# Side-chain edits in a minibinder against a bacterial KTSC domain

The binder covers a mixed surface on a bacterial KTSC domain-containing protein. A target helix presents basic side chains, aromatic residues form a patch beside it, and the surrounding loops offer serines and aspartates. The binder, an 83-residue minibinder, meets this surface with its second and third helices and the loop between them.

Target sequence: MTDWVYVRSSAIRKVGYESASQRMYIDFNDSDPYYEFYGVPESVFKEFVNADSVGRYYHDYIKDQYDC

Starting binder: INESEGERRERLRMARRLLSEARRLVSEYKAARAAGSGEESSAVANSVKAQAMATIDRLANYLLDDEAWVLTVLHKGILQADS

The predicted pose of the binder on its target:
Amino acid sequence: MTDWVYVRSSAIRKVGYESASQRMYIDFNDSDPYYEFYGVPESVFKEFVNADSVGRYYHDYIKDQYDC
Amino acid sequence: INESEGERRERLRMARRLLSEARRLVSEYKAARAAGSGEESSAVANSVKAQAMATIDRLANYLLDDEAWVLTVLHKGILQADS
Repeated sequence: MTDWVYVRSSAIRKVGYESASQRMYIDFNDSDPYYEFYGVPESVFKEFVNADSVGRYYHDYIKDQYDC
Repeated sequence: INESEGERRERLRMARRLLSEARRLVSEYKAARAAGSGEESSAVANSVKAQAMATIDRLANYLLDDEAWVLTVLHKGILQADS
């Protein structure tokens, strides 16, 4: 079951998470397919979607840490 | 939220410069990936990607939290070219 959370960001519409597989999905606010990130702990997903700046969190903690 | 008017102008000047450079490098990376997969072409693409990523990292130092979505847009461009 994938949990989807809509976020406050100009660049990201929603973030999905599947705890059984530790897969995180990012919808970048357009017609592109979702981008899938692997091996993402649930705690990281929750911190990400609740961050004061989703864009800053993505830059600092997501883009270089998890394979896509 | 303590930046002076002069500090804001200089920060925005640097941010605009780095954003322009990052956009150019992402575009070059997309072009280098589209050019094919020879050993020389792969080395060029990898070099451009590294430069783009470094420029995005530098840009991050000049953006406020509510401006940081720009970094996400730039990196999405890298992901598109990677695919």

All structures and outcomes here are computed rather than measured, so every effect on binding is a prediction. Each step makes one edit to the incumbent, the best design so far, and compares the variant with it.

## Step 1: M53W

M53W appears to compromise predicted binding severely. In the starting design, M53 on binder helix 2 rests against target K63, whereas the tryptophan variant cannot be placed reliably on the target. A flexible methionine can mould itself to a lysine's hydrocarbon stem, which a broad, rigid indole may be unable to do here. M53 stays.

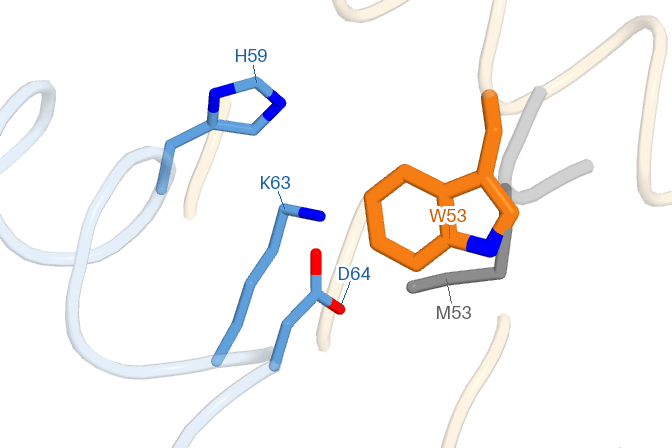
M53W beside target H59, K63 and D64, with the old side chain in gray, the new one in orange and target residues in blue. These views use one predicted model apiece and draw its polar contacts as dashes; some don't hold up in repeat predictions, and the text doesn't count them.

## Step 2: L63D

The L63D variant shows greatly reduced binding in the model and is set aside. Binder L63, in the loop before helix 3, hydrogen-bonds to target R56 through its backbone. Aspartate has the same backbone atoms, yet no dependable complex emerges, so that contact does not explain the result. Perhaps the leucine side chain helps hold the loop in shape.

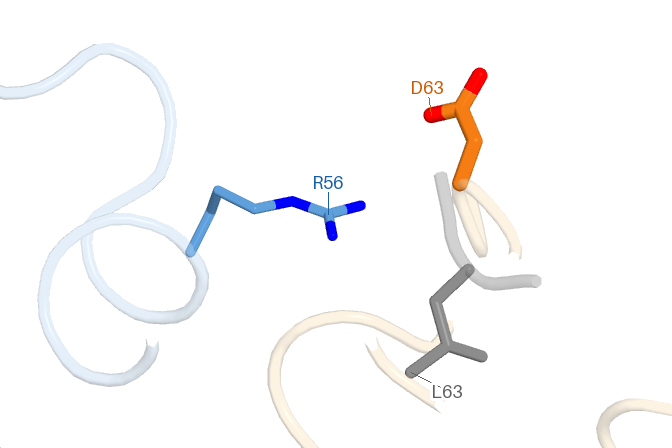
L63D near target R56, with the variant overlaid on the earlier design's pose.

## Step 3: A60Q

With A60Q, the binder is predicted to hold the target far less firmly. A60, on binder helix 2, lies against target H59 and makes a backbone hydrogen bond to target R56. With glutamine, the binding geometry becomes uncertain. The chains probably approach too closely here for a long polar side chain, and alanine is retained.

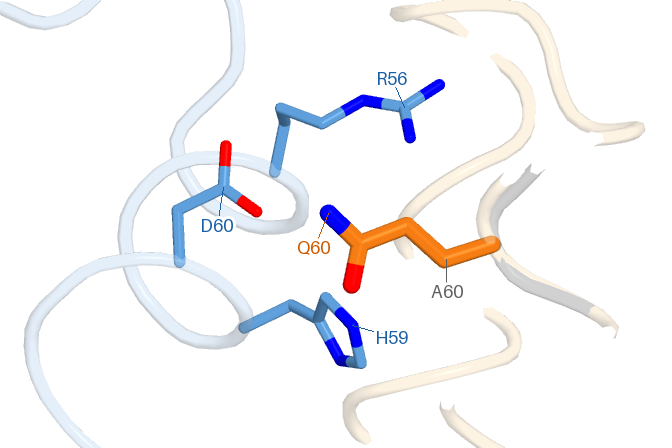
A60Q superimposed on the earlier pose, with target R56, H59 and D60.

## Step 4: K76R

K76R is expected to make the design a looser binder than the incumbent. K76, on binder helix 3, leans on target F28 and forms salt bridges with target D30 and D32. Arginine keeps the F28 and D30 contacts but loses D32. The charge is unchanged, so the flat guanidinium group may simply fit this acidic loop less well. Lysine stays.

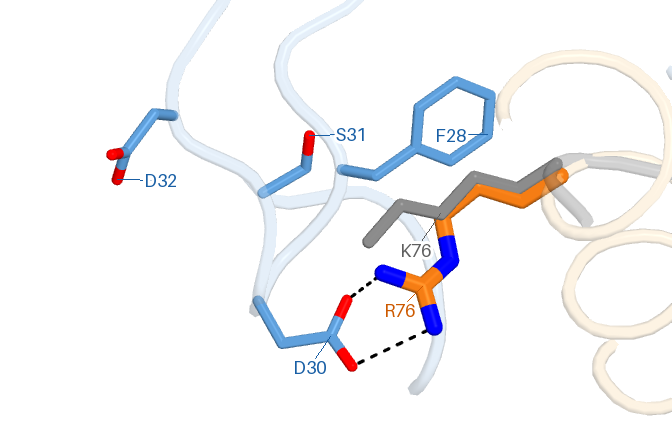
K76R among target F28, D30, S31 and D32.

## Step 5: Q80D

The computed effect of Q80D is improved target engagement. Q80, on binder helix 3, hydrogen-bonds to target D32, while the shorter aspartate bonds instead to Y35 on a target strand. Binder K76 also loses its salt bridge to target D30. A carboxylate is a good hydrogen-bond acceptor, and the new pairing plausibly outweighs those losses. The Q80D variant becomes the incumbent.

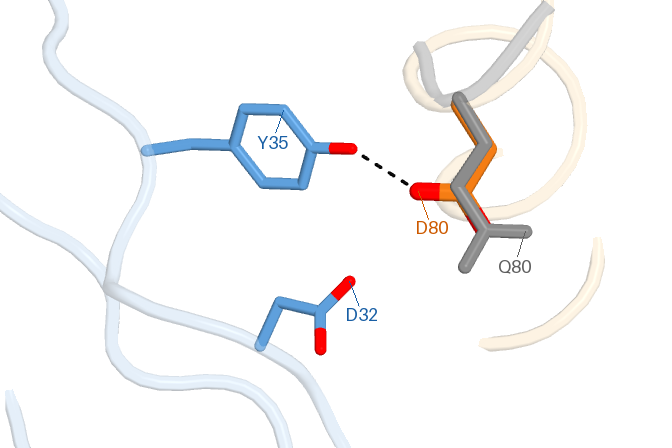
Q80D with target D32 and Y35.

## Step 6: H75R

Next to the incumbent, the H75R variant is predicted to bind far worse. H75, on binder helix 3, hydrogen-bonds to target Y58 and nestles against both that ring and target K63. The arginine variant yields no trustworthy arrangement of the chains. Its extra length and positive charge may both be unwelcome beside a lysine, and the edit is dropped.

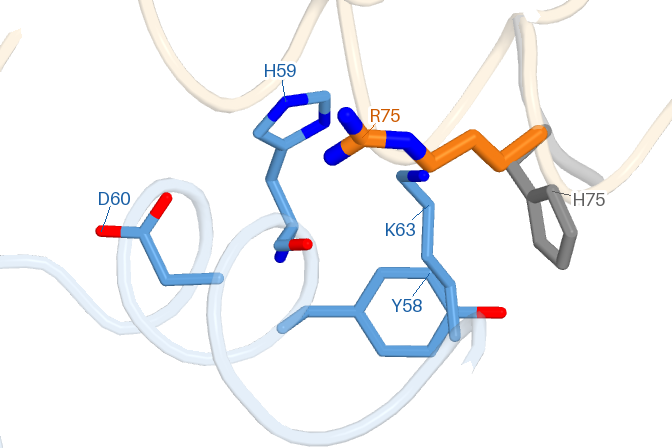
H75R overlaid on the earlier pose, with target Y58, H59, D60 and K63.

## Step 7: L79Y

In the model, L79Y appears to weaken binding sharply. L79, on binder helix 3, sits in a hydrophobic patch formed by target F28, Y35 and C68. Tyrosine leaves the binder's placement in doubt, so its contacts cannot be read. A rigid ring with a polar tip may not fit the space that leucine fills. L79 remains.

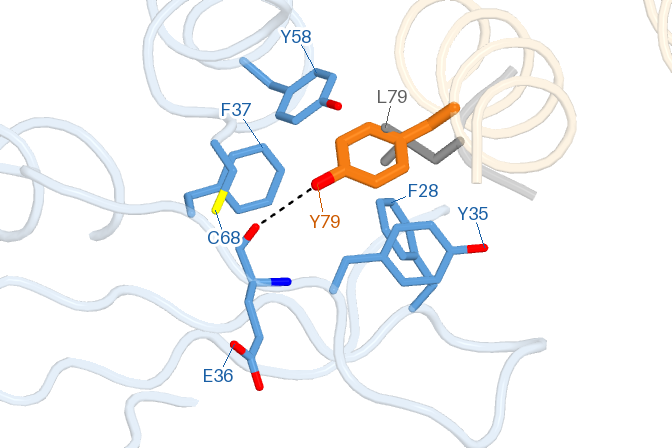
L79Y amid target F28, Y35, E36, F37, Y58 and C68.

## Step 8: M53W

The M53W variant, now built on the design carrying D80, again shows much weaker predicted binding and is discarded. Binder M53 still touches target K63 in the incumbent, and tryptophan again gives no convincing complex. The same result in both backgrounds suggests a problem local to position 53.

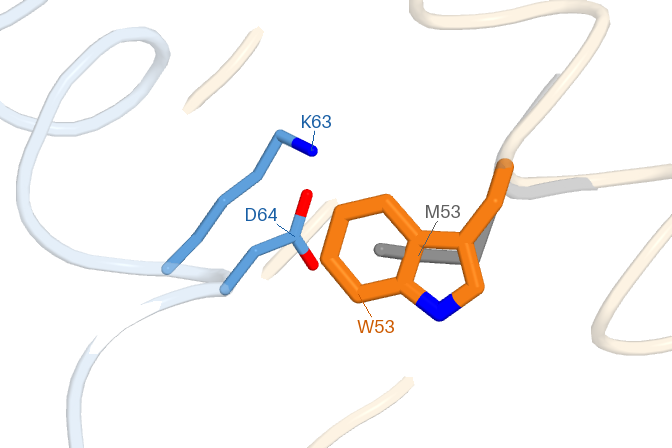
M53W laid over the earlier pose, near target K63 and D64.

## Step 9: A68I

With A68I, the modelled binder holds the target much less firmly. In the incumbent, A68 on binder helix 3 contacts target R56. Isoleucine reaches target G55 as well, and binder K76 regains its salt bridge to target D30. However, the backbone hydrogen bonds from binder A60 to target R56 and from binder D65 to target S53 disappear, as does a hydrogen bond between binder D57 and target H59. The branched side chain probably wedges the binder away from the target helix. Alanine is kept.

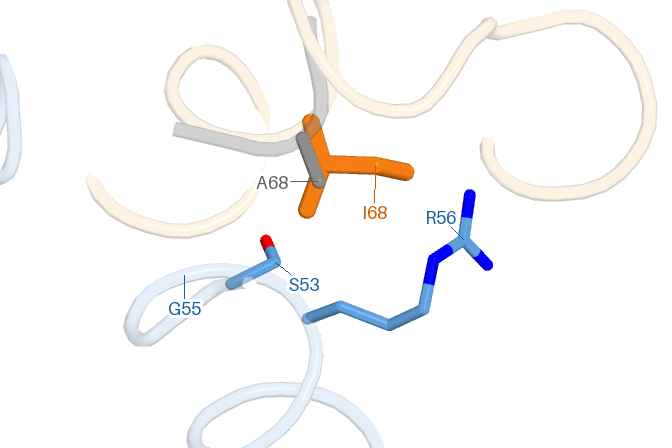
A68I facing target S53, G55 and R56.

## Step 10: L71N

L71N is predicted to give a far looser binder than the incumbent. L71, on binder helix 3, lies against the ring of target H59, and with asparagine no reliable binding mode is found. A smaller, polar amide presumably cannot replace the nonpolar cover that leucine provides. The edit is not carried forward.

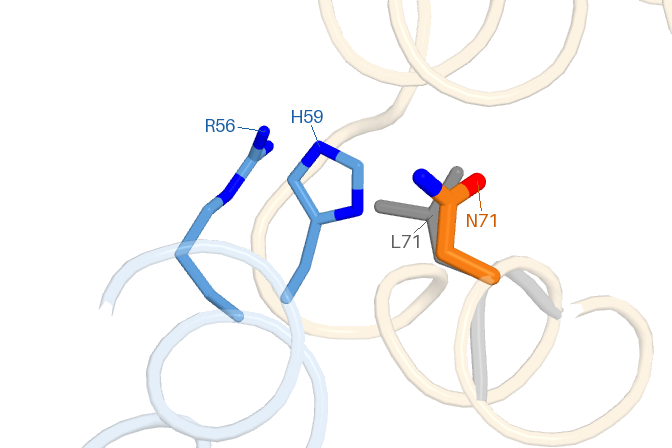
L71N superimposed on the earlier pose, beside target R56 and H59.

## Step 11: L79M

The predicted effect of L79M is reduced engagement, so leucine stays. Methionine at binder position 79 still meets target F28 and Y35 but trades target C68 for F37. Elsewhere, binder M53 leaves target K63 and binder D80 comes near the like-charged target D32, although binder D57 escapes a similar repulsion from target D64. The unbranched chain may seat this end of helix 3 less precisely.

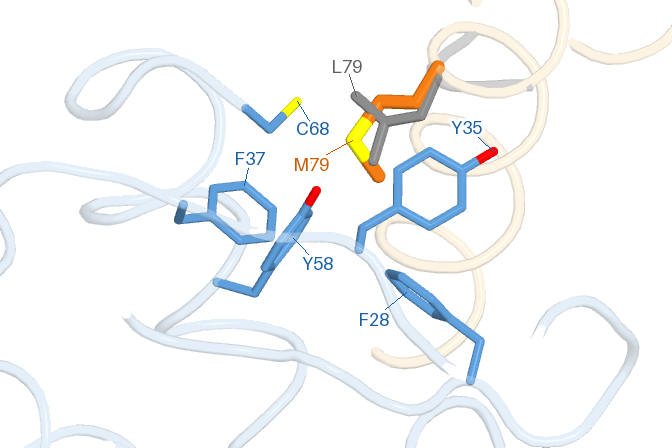
L79M with target F28, Y35, F37, Y58 and C68.

## Step 12: H75N

Compared with the incumbent, the H75N variant binds far worse in the model. Asparagine still touches target Y58, but its hydrogen bond goes to target H59 instead. Binder T72 loses contact with target Y58, and binder D65 loses its backbone bond to target S53. New packing of binder I56 against target H59 and binder L79 against target F37 does not compensate. Together with H75R, this suggests that the site needs histidine's combination of a compact ring and a well-aimed hydrogen bond. H75 is retained.

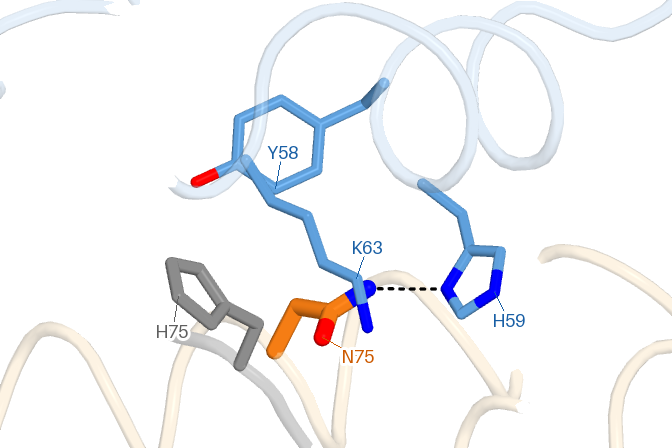
H75N beside target Y58, H59 and K63.

## Step 13: T72V

T72V appears to boost predicted binding. T72, on binder helix 3, is surrounded by target A11, I12, F28 and Y58. Valine keeps those neighbours and adds target G55, while binder V73 loses touch with target A11. The edit swaps a hydroxyl for a methyl group with little change of shape, which likely suits this largely nonpolar pocket. V72 joins D80 in the incumbent.

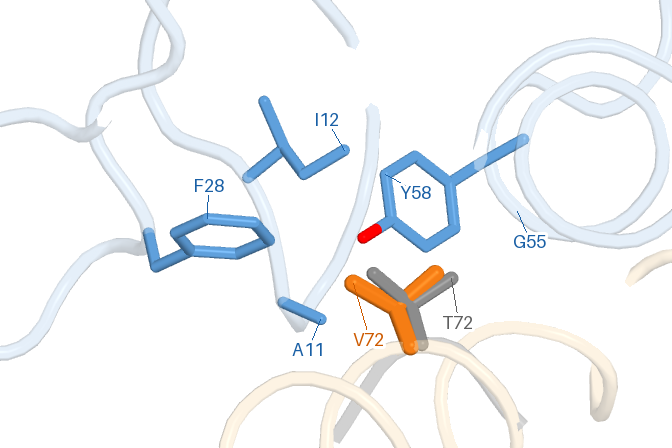
T72V among target A11, I12, F28, G55 and Y58.

## Step 14: L79V

The L79V variant shows a large drop in computed binding. Where binder L79 spans target F28, Y35 and C68, valine reaches only Y35. Binder D57 is no longer close to the like-charged target D64, but this does not rescue the variant. Valine seems too short, tyrosine too bulky and methionine an imperfect match, so shape probably matters as well as hydrophobicity. Leucine stays.

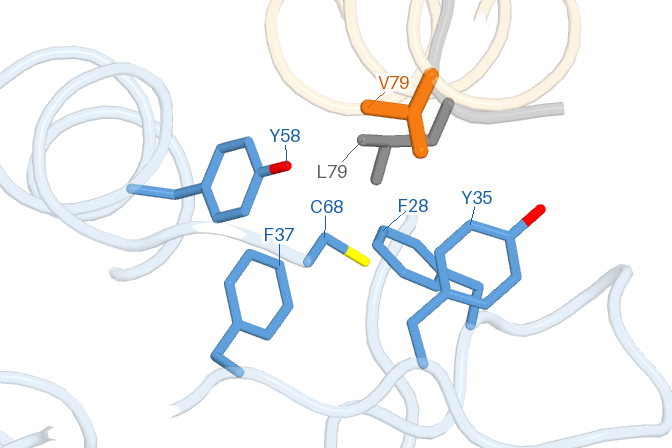
L79V near target F28, Y35, F37, Y58 and C68.

## Step 15: L64W

With L64W, the binder is expected to hold the target about as firmly as before. L64, in the binder loop, only grazes target R56, and tryptophan does no more. The added bulk apparently lies outside the closely fitted part of the interface. The incumbent keeps L64.

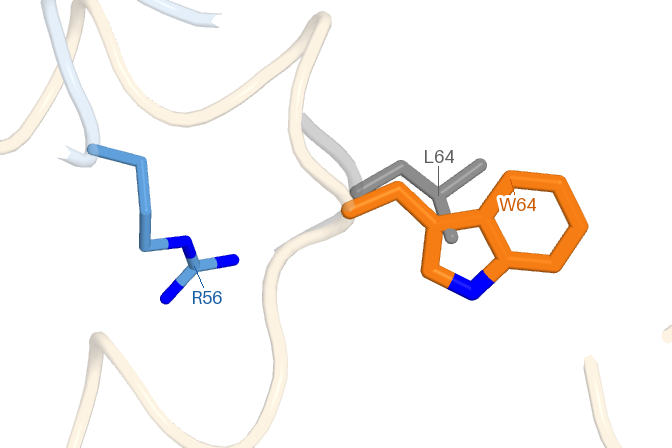
L64W beside target R56.

## Step 16: D57S

D57S makes the design a much looser binder by prediction. D57, on binder helix 2, hydrogen-bonds to target H59 and forms a salt bridge with target K63, despite lying near the acidic target D64. Serine makes no lasting contact, the binder shifts on the target, and binder L79 parts from target C68. The aspartate's attractions seem to outweigh its repulsion and may help orient the whole binder. D57 remains.

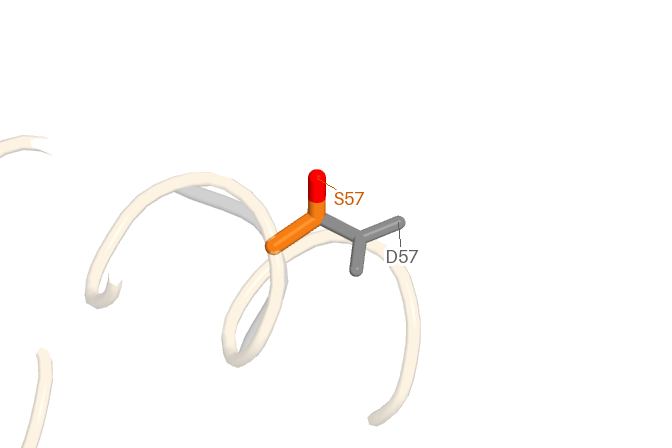
D57S with the old binder overlaid on the new pose and no target residue near enough to draw.

## Step 17: W69D

The modelled effect of W69D is stronger engagement than in the incumbent. W69, on binder helix 3, merely rests on target S10. Aspartate hydrogen-bonds to target S9 and S10 and to the backbone of target S10 and G55, while fitting against target S9 and A11. Farther off, binder H75 gains a hydrogen bond to target D64, binder D80 gains a backbone bond to target Y35, and binder D57 no longer sits close to target D64. Serine hydroxyls and backbone amides are natural partners for a carboxylate, which probably explains the gain. The edit is carried forward.

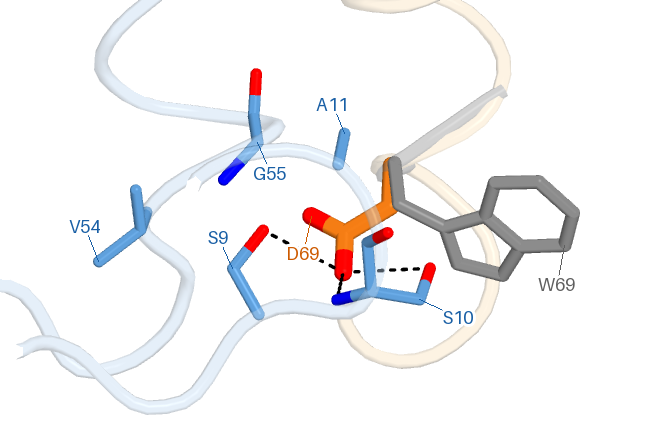
W69D with target S9, S10, A11, V54 and G55.

## Step 18: S42Q

Next to the incumbent, the S42Q variant is predicted to bind about equally well. Position 42 lies on binder helix 2, away from the interface, and neither serine nor glutamine has a persistent partner on the target. Exchanging polar residues there presumably changes little, and S42 stays.

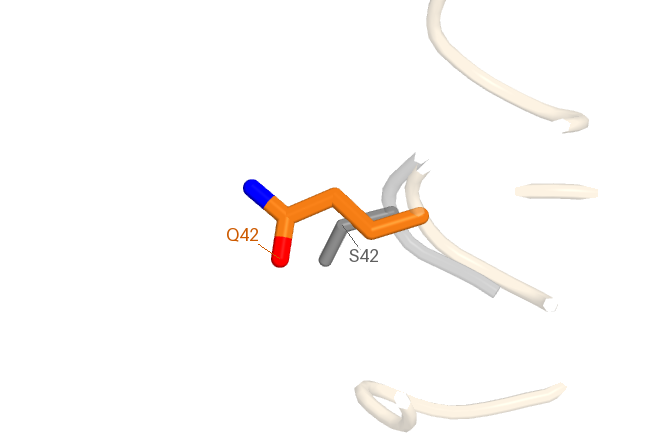
S42Q, with no target residue close enough to be shown.

## The resulting design

The best design overall carries Q80D, T72V and W69D. It ranks far above the start in predicted binding, and its interface is modelled with confidence.

Final binder: INESEGERRERLRMARRLLSEARRLVSEYKAARAAGSGEESSAVANSVKAQAMATIDRLANYLLDDEADVLVVLHKGILDADS

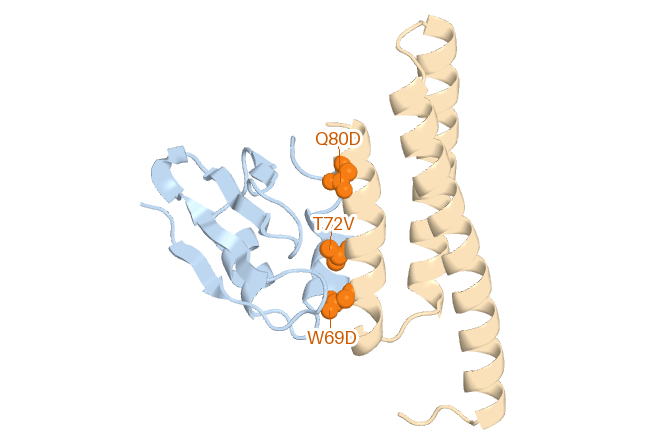
The whole final complex, with the target in pale blue, the binder in pale orange and the side chains that differ from the start as orange spheres.

## What this target wants from a binder

The predictions favor a closely fitted nonpolar face on binder helix 3. Valine at 72 fills the pocket lined by target A11, I12, F28 and Y58, leucine at 79 spans target F28, Y35 and C68, and leucine at 71 covers target H59. Binder positions 60 and 68 do best with alanine, probably because a small side chain lets the backbone approach the target helix.

Around that face, the predictions favor polar groups matched to specific partners. Aspartate suits binder position 69 at the target's serine loop, 80 at target Y35, and 57 at target H59 and K63. Histidine at 75 pairs with target Y58, and lysine at 76 faces the target's acidic loop. Binder D65 also engages target S53 and R56, although no edit tests it.

The changes to avoid are added bulk at binder positions 53, 60 and 68, polar replacements for binder L63 and L71, and loss of the carboxylate at 57. Even chemically similar substitutes at 75, 76 and 79 lower predicted binding, while the edits tried at the peripheral positions 42 and 64 make little difference.